# An antibody Fv against a Bacteroidales demethylase

The starting design is an antibody Fv that sits on a largely helical patch of a Bacteroidales demethylase, using all three heavy-chain CDRs and CDR-L1. Every structure and change in binding described here is computed, not measured.

Target: MAKVYENKKGFKVIQATRGEMICALSEYGCVGICDSCGSSNCQDGFYIAVLNRWYCSDCFHKWYARAKRYASDEYVENKNFELYKAVLGIY

Starting design: VH: QVQLVQSGAEVKKPGASVKVSCKASGYTFEYFAIHWVRQAPGQGLEWMGRIQPVYDDTKYAPRLQDRVTMTRDTSTSTVYMELSSLRSEDTAVYYCARLHVLRESYWGQGTTVTVSS VL: DVVMTQSPLSLPVTLGQPASISCKSSQSLLGSDVVTLLNWFQQRPGQSPRRLIYEVSKLASGVPDRFSGSGSGTDFTLKISRVEAEDVGVYYCMQSLYYPYTFGQGTRLEIK

Backbone model:
């Protein structure tokens, strides 16, 4: 089951497998590819609301290590997060 | 309570157009695609296409893509399906539906369109 | 287009007995090695359709567990373990993996 991923930096993140993304988001054009590296072989990953991207686990952790939060991103991040929670069946 | 309420029955002549509305309530309209499915009398179901309101993104069945247009009005939470150049074969009940698998699916009540000379 | 073929097209059943409906696709629905988007819908007389099953075998909300789905690749089955009077109607399989989405021809379930 897709679930909210709590993190120290406070990013709005949903942990979702490739299969969960495809099942819920095929009508949005999701094809189950990591939006960072382009791999279709990764089964585990994270939807990153501030980027509006799904990354495989390796790409997520590389991004997260460098990522910084900016107040100007809050509106778009919250908008994307609420949409993707609803679509991924959270709440 | 999620509801999809469609506009009323239509009688049209061949060559005319019909525009059927589907008003959504009880959920965040922009979040979920609305599909259109039709059913000719005594026949099975035919998928016509879908619109994703958040992106105004459409996909149409290839058999119909030259004649069908789907639009949305987010201020009224309404989707429209317009079918042009009507033929007697287009006589059918037209359904709108929210078919997302991780949420309960909902169908409109259906709109009968009759094309006759 | 992926053609979905159902059999039988007409299925008379005695109340309380099992029913089984076959659906075959013209091409494999193993497009993703983790997800097969094969659905079953029920349409009772005079009503709008409703989803019974998604992802081959998962029951939709509010669907009784006497309904079950199975299959893979090109061959899929809907089963009703004990048919009740309320089960009268037409059953459709539908694939939602490839555009356009396509339905089977329907199977009319009737009580003998």
């Amino acid at each position: 089951m897709a679930k909210v991923y709590e993190n120290k930096k406070g990013f709005k993140v949903i942990q979702a497998t490739r299969g969960e993304m495809i099942c819920a988001l095929s009508e949005y054009g999701c094809v189950g590819i990591c939006d960072s590296c382009g791999s279709s072989n990764c089964q585990d990953g994270f939807y990153i609301a501030v980027l509006n991207r799904w990354y495989c686990s390796d790409c997520f952790h590389k991004w997260y290590a460098r990522a910084k939060r900016y107040a100007s991103d809050e509106y778009v991040e919250n908008k994307n997060f609420e949409l993707y929670k609803a679509v991924l069946g959270i709440y | 309570q999620v509801q999809l309420v469609q506009s009323g029955a239509e009688v049209k002549k061949p060559g005319a157009s019909v525009k059927v509305s589907c008003k959504a309530s009880g959920y965040t309209f922009e979040y979920f695609a609305i599909h259109w499915v039709r059913q000719a009398p005594g026949q099975g179901l035919e998928w016509m296409g879908r619109i994703q309101p958040v992106y105004d993104d459409t996909k149409y069945a290839p058999r119909l893509q030259d004649r069908v247009t789907m639009t949305r009005d987010t201020s009224t939470s309404t989707v429209y399906m317009e079918l042009s150049s009507l033929r007697s074969e287009d006589t059918a009940v037209y359904y709108c539906a929210r078919l997302h698998v991780l949420r309960e699916s909902y169908w409109g009540q259906g709109t009968t369109v009759t094309v006759s000379s | 287009d992926v053609v979905m073929t159902q059999s039988p097209l007409s299925l008379p059943v005695t109340l309380g007995q099992p029913a089984s409906i076959s659906c075959k696709s013209s091409q494999s629905l193993l497009g993703s090695d983790v997800v097969t988007l094969l659905n079953w819908f029920q349409q009772r007389p005079g009503q709008s359709p409703r989803r019974l099953i998604y992802e081959v075998s998962k029951l939709a909300s509010g669907v009784p567990d006497r309904f079950s789905g199975s299959g893979s690749g090109t061959d899929f089955t809907l089963k009703i373990s004990r048919v009740e009077a309320e089960d009268v109607g037409v059953y459709y399989c539908m694939q939602s993996l490839y555009y356009p989405y396509t339905f089977g021809q329907g199977t009319r379930l009737e009580i003998k």

Numbering runs sequentially along each chain. H: and L: mark the binder's heavy and light chains, and target residues have no prefix.

H:Tyr31 and H:Phe32 lie along the helix from Glu82 to Val87. H:His35 and H:Arg50 hydrogen-bond to Glu27, and H:Gln52 to Tyr28. CDR-H3 bridges Ala24 and Val87, while CDR-L1 covers Gly19 and Ile22 and forms a salt bridge with Arg18.

## L:G31Y

Against the target, L:G31Y is predicted to perform worse than the starting design, which remains the current lead. L:Gly31 has no stable target contact, and the tyrosine mutant cannot be placed reliably, so contacts do not explain the result.

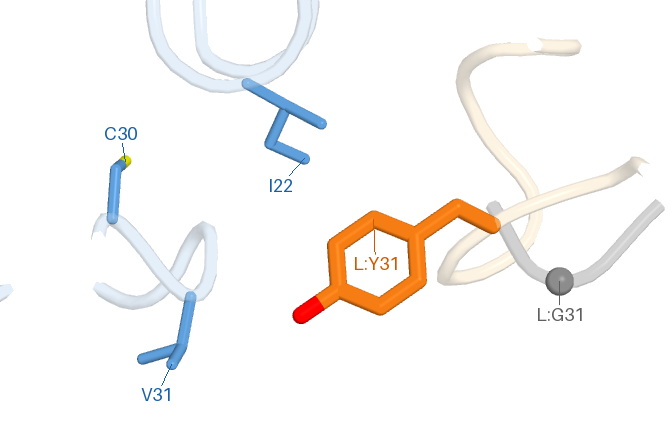
L:G31Y near Ile22 and Val31, with the old side chain in gray, the new one in orange and target residues in blue. These views use one predicted model apiece and draw its polar contacts as dashes; some don't hold up in repeat predictions, and the text doesn't count them.

## H:L102F/H:R103P

Under H:L102F/H:R103P, the interface is expected to weaken. In the lead, H:Leu102 nestles against Ala24 and Leu88, and H:Arg103 hydrogen-bonds to the Ala86 backbone. The mutant's pose is uncertain. Phenylalanine may crowd the site, or proline, which cannot donate a hydrogen bond, may distort the loop.

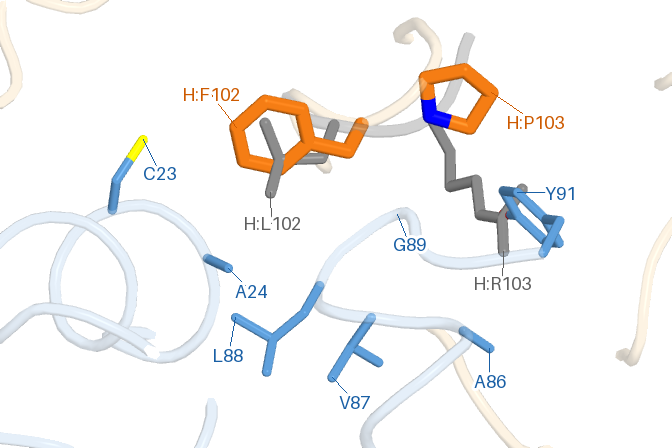
H:L102F/H:R103P with Ala24, Ala86, Leu88 and Tyr91.

## H:R103N/L:D33L

As a result of H:R103N/L:D33L, predicted affinity falls. No dependable pose emerges, but leucine cannot reproduce the salt bridge from L:Asp33 to Arg18, and asparagine may be too short to reach Ala86. Either change could be responsible.

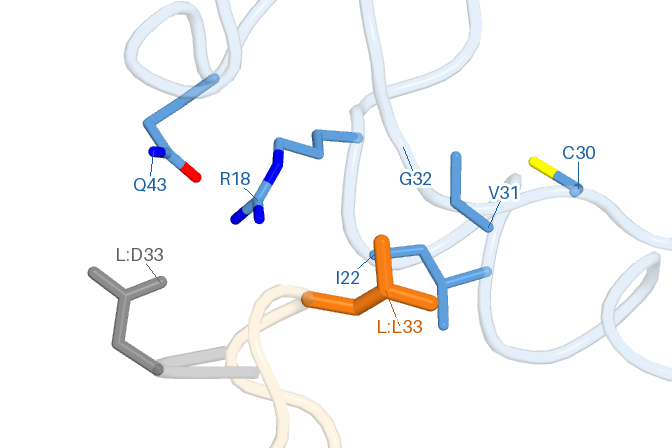
L:D33L overlaid on the starting pose, near Arg18, Ile22 and Gln43.

## H:H100T/L:Y99N

Modelled binding of H:H100T/L:Y99N is weaker than that of the current lead. H:His100 rests against Ala24 and Val87 and hydrogen-bonds to both backbones, whereas L:Tyr99 only grazes Ser26 and Glu27. The histidine has more to lose, but the mutant's placement is unresolved and the effects cannot be separated.

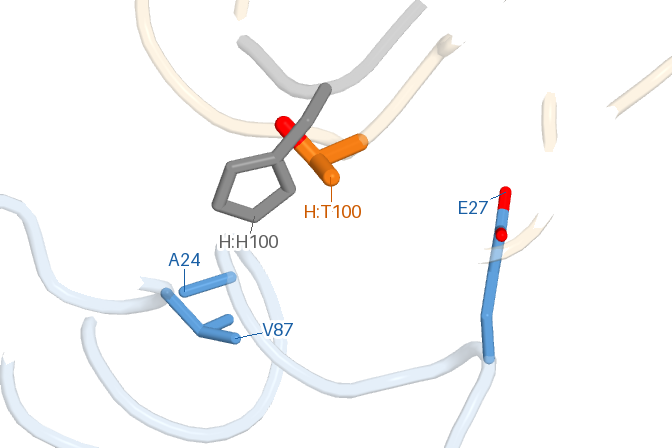
H:H100T with Ala24, Glu27 and Val87.

## H:Q52L/L:G31Y

As a variant of the current lead, H:Q52L/L:G31Y is predicted to be a far stronger binder, and it becomes the new lead. H:Leu52 gives up glutamine's hydrogen bond to Tyr28 but keeps nonpolar contact with it. L:Tyr31 now lies against Ile22 and Val31 and hydrogen-bonds to the Val31 backbone. Nearby, H:Arg50 trades its bond to the Glu27 backbone for a salt bridge, and L:Ser32 gains a hydrogen bond to Arg18.

Since L:G31Y alone is unfavorable, context matters. Leucine may let the Fv settle where the tyrosine fits, though H:Q52L is not tested alone.

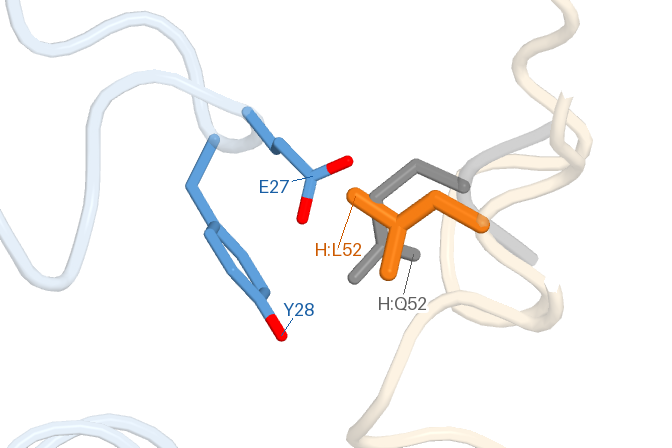
H:Q52L beside Glu27 and Tyr28.

## H:R50N/L:V34Q

With H:R50N/L:V34Q installed, the Fv is expected to be an inferior binder. H:Asn50 only brushes Glu27, so the salt bridge goes. L:Gln34 hydrogen-bonds to Gln43 in place of valine's packing against Arg18 and Gly19. That bond and a new one from L:Tyr101 to Glu27 apparently fail to cover the losses.

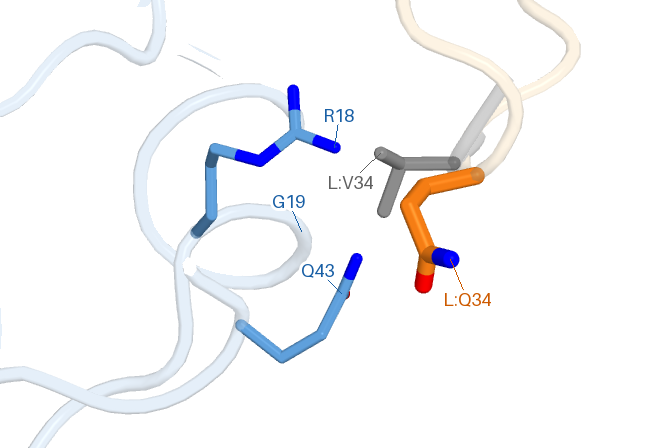
L:V34Q with Arg18, Gly19 and Gln43.

## H:R103D/L:E55L

H:R103D/L:E55L performs worse than the current lead in the prediction. H:Arg103 in this lead holds Tyr91 as well as the Ala86 backbone, and the short, acidic aspartate holds neither. L:Leu55 makes fuller contact with Cys23 than glutamate does, seemingly too little to compensate.

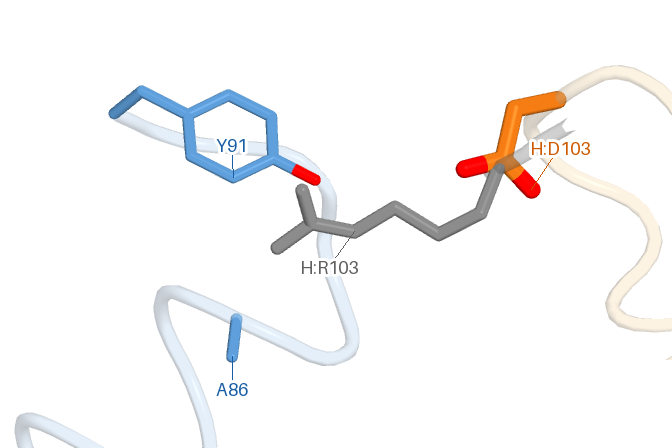
H:R103D with Ala86 and Tyr91.

## H:V101Y/L:E55D

Under H:V101Y/L:E55D, the modelled interface becomes weaker. H:Tyr101 touches Cys23 just as valine does, so its bulk finds no new partner. L:Asp55 loses glutamate's faint contact with the same residue. These small differences leave the cause unclear.

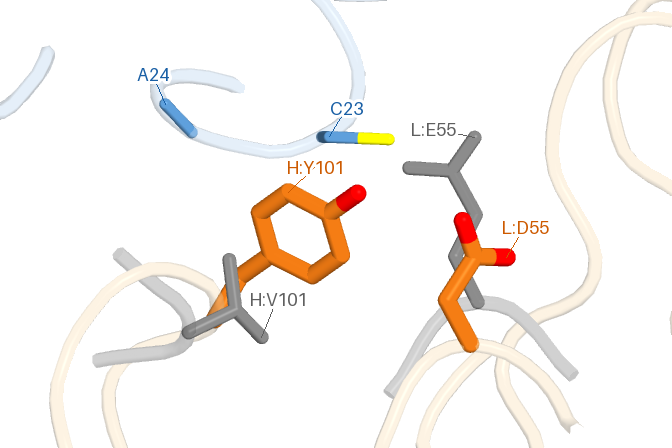
H:V101Y/L:E55D near Cys23 and Ala24.

## H:L52V/L:S32Y

As a result of H:L52V/L:S32Y, much predicted affinity is lost. The lead has H:Leu52 against Tyr28 and L:Ser32 hydrogen-bonded to Arg18, while the mutant has no trustworthy pose. Valine may fall short of Tyr28, or tyrosine may overfill serine's space.

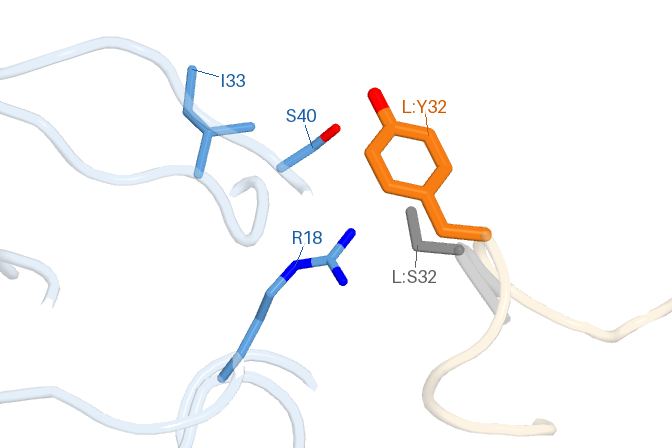
L:S32Y with Arg18, Ile33 and Ser40.

## H:R103L/L:Y99R

Computed binding of H:R103L/L:Y99R is far weaker than that of the current lead. Leucine's side chain cannot hydrogen-bond to Ala86 or Tyr91, and L:Arg99 adds a charge where tyrosine only skims Glu27. The model cannot place this mutant, so their shares of the loss are unknown.

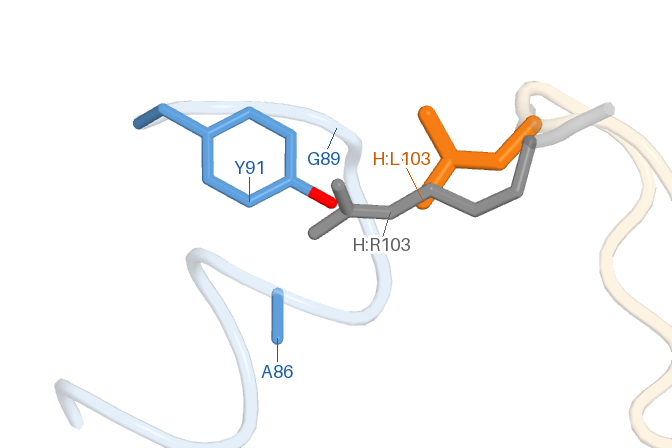
H:R103L with Ala86, Gly89 and Tyr91.

## L:Y31M

As a variant of the current lead, L:Y31M is predicted to bind more weakly. Methionine keeps the Ile22 contact but loses both the packing and the hydrogen bond at Val31. The H:Arg50 salt bridge also lapses. This single mutation suggests that the site rewards tyrosine's ring and hydroxyl over a flexible nonpolar chain.

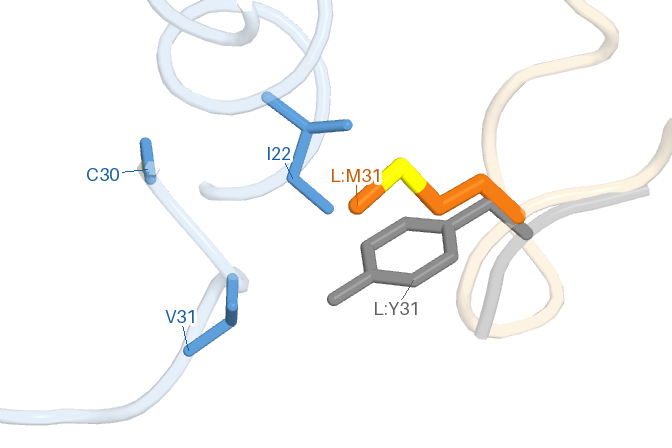
L:Y31M with Ile22, Cys30 and Val31.

## H:L52S/L:S32Q

With H:L52S/L:S32Q installed, the Fv is expected to be a much poorer binder. Its position on the target is undetermined. Serine offers Tyr28 little nonpolar surface, and glutamine may be too long to preserve the bonds to Arg18. Both positions again change together, so neither can be singled out.

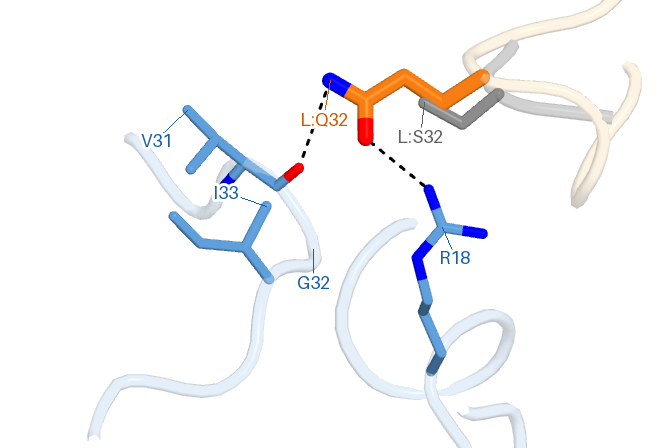
L:S32Q with Arg18, Val31 and Ile33.

## H:R50N/H:V54I

Against the target, H:R50N/H:V54I is predicted to perform better, and it takes over as the lead. H:Val54 has no lasting contact, but isoleucine, one carbon larger, reaches Tyr28 and Leu83. H:Asn50 relinquishes the Glu27 salt bridge, while H:Ala33 engages Glu27 and H:His100 regains its bond to the Ala24 backbone.

H:R50N also appears in a weaker mutant, so the added packing is a plausible source of the gain, although neither mutation is isolated.

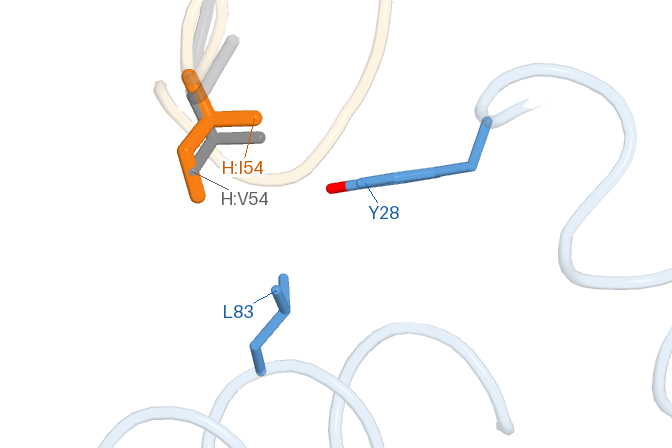
H:V54I with Tyr28 and Leu83.

## H:L52W

Under H:L52W, the computed interface is neither clearly stronger nor weaker, and leucine stays. Tryptophan retains Tyr28 and adds Leu83. However, H:Tyr31 loses its backbone hydrogen bond to Tyr28, and H:Ala33 shifts from Glu27 to Tyr28. Gains and losses appear to cancel.

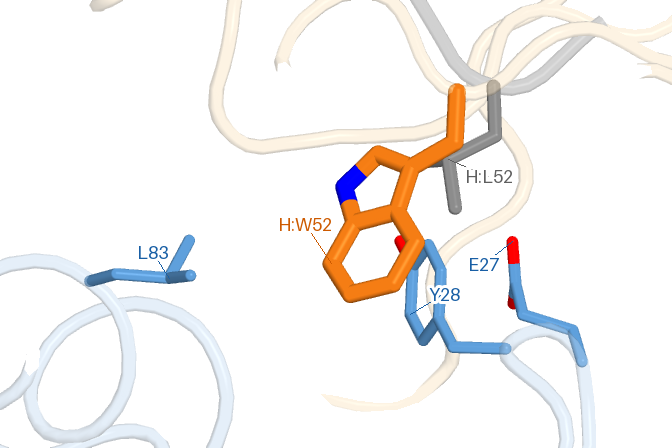
H:L52W with Glu27, Tyr28 and Leu83.

## L:L37F

As a result of L:L37F, predicted affinity rises, and the mutation is kept. L:Leu37 makes no consistent contact, whereas phenylalanine reaches Ile22 and Ser26. The ring probably fills a gap beside this helix, outweighing the packing lost between H:His100 and Ala24 and between L:Val34 and Arg18.

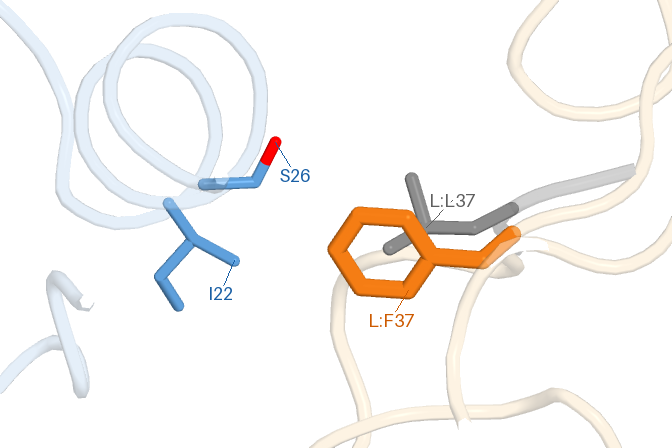
L:L37F with Ile22 and Ser26.

## The resulting design

The best design overall carries H:R50N/H:Q52L/H:V54I/L:G31Y/L:L37F. It is predicted to bind far better than the start, with a confidently modelled interface.

Final design: VH: QVQLVQSGAEVKKPGASVKVSCKASGYTFEYFAIHWVRQAPGQGLEWMGNILPIYDDTKYAPRLQDRVTMTRDTSTSTVYMELSSLRSEDTAVYYCARLHVLRESYWGQGTTVTVSS VL: DVVMTQSPLSLPVTLGQPASISCKSSQSLLYSDVVTFLNWFQQRPGQSPRRLIYEVSKLASGVPDRFSGSGSGTDFTLKISRVEAEDVGVYYCMQSLYYPYTFGQGTRLEIK

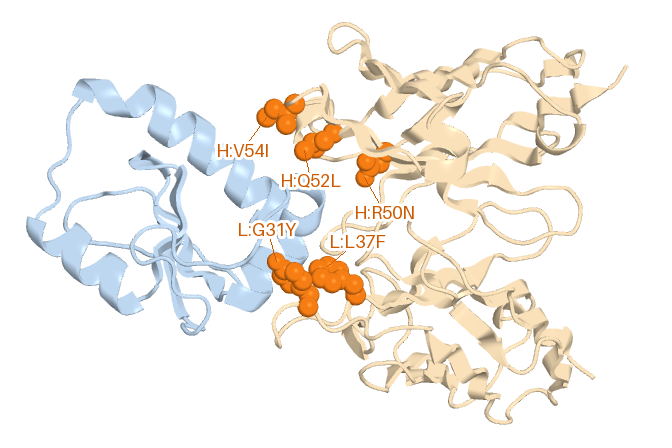
The final complex, with the target in pale blue, the binder in pale orange and the mutated side chains as orange spheres.

## What this target wants

The predictions favor nonpolar coverage of two patches. Tyr28 and Leu83 are served by H:Leu52 and H:Ile54, with tryptophan at H:52 offering no advantage. Around Ile22, aromatic rings do well: L:Phe37, and L:Tyr31 when H:Leu52 is present.

Polar contacts support this packing, with H:His35 at Glu27, H:His100 at the Ala24 and Val87 backbones, H:Arg103 at Ala86 and Tyr91, and the small L:Ser32 at Arg18. The H:Arg50 salt bridge appears dispensable.

On the evidence of paired mutations, the predictions disfavor replacing H:Arg103 or H:His100, removing the charge of L:Asp33, adding aromatic bulk at H:101 or H:102, and shrinking H:Leu52 while enlarging L:Ser32.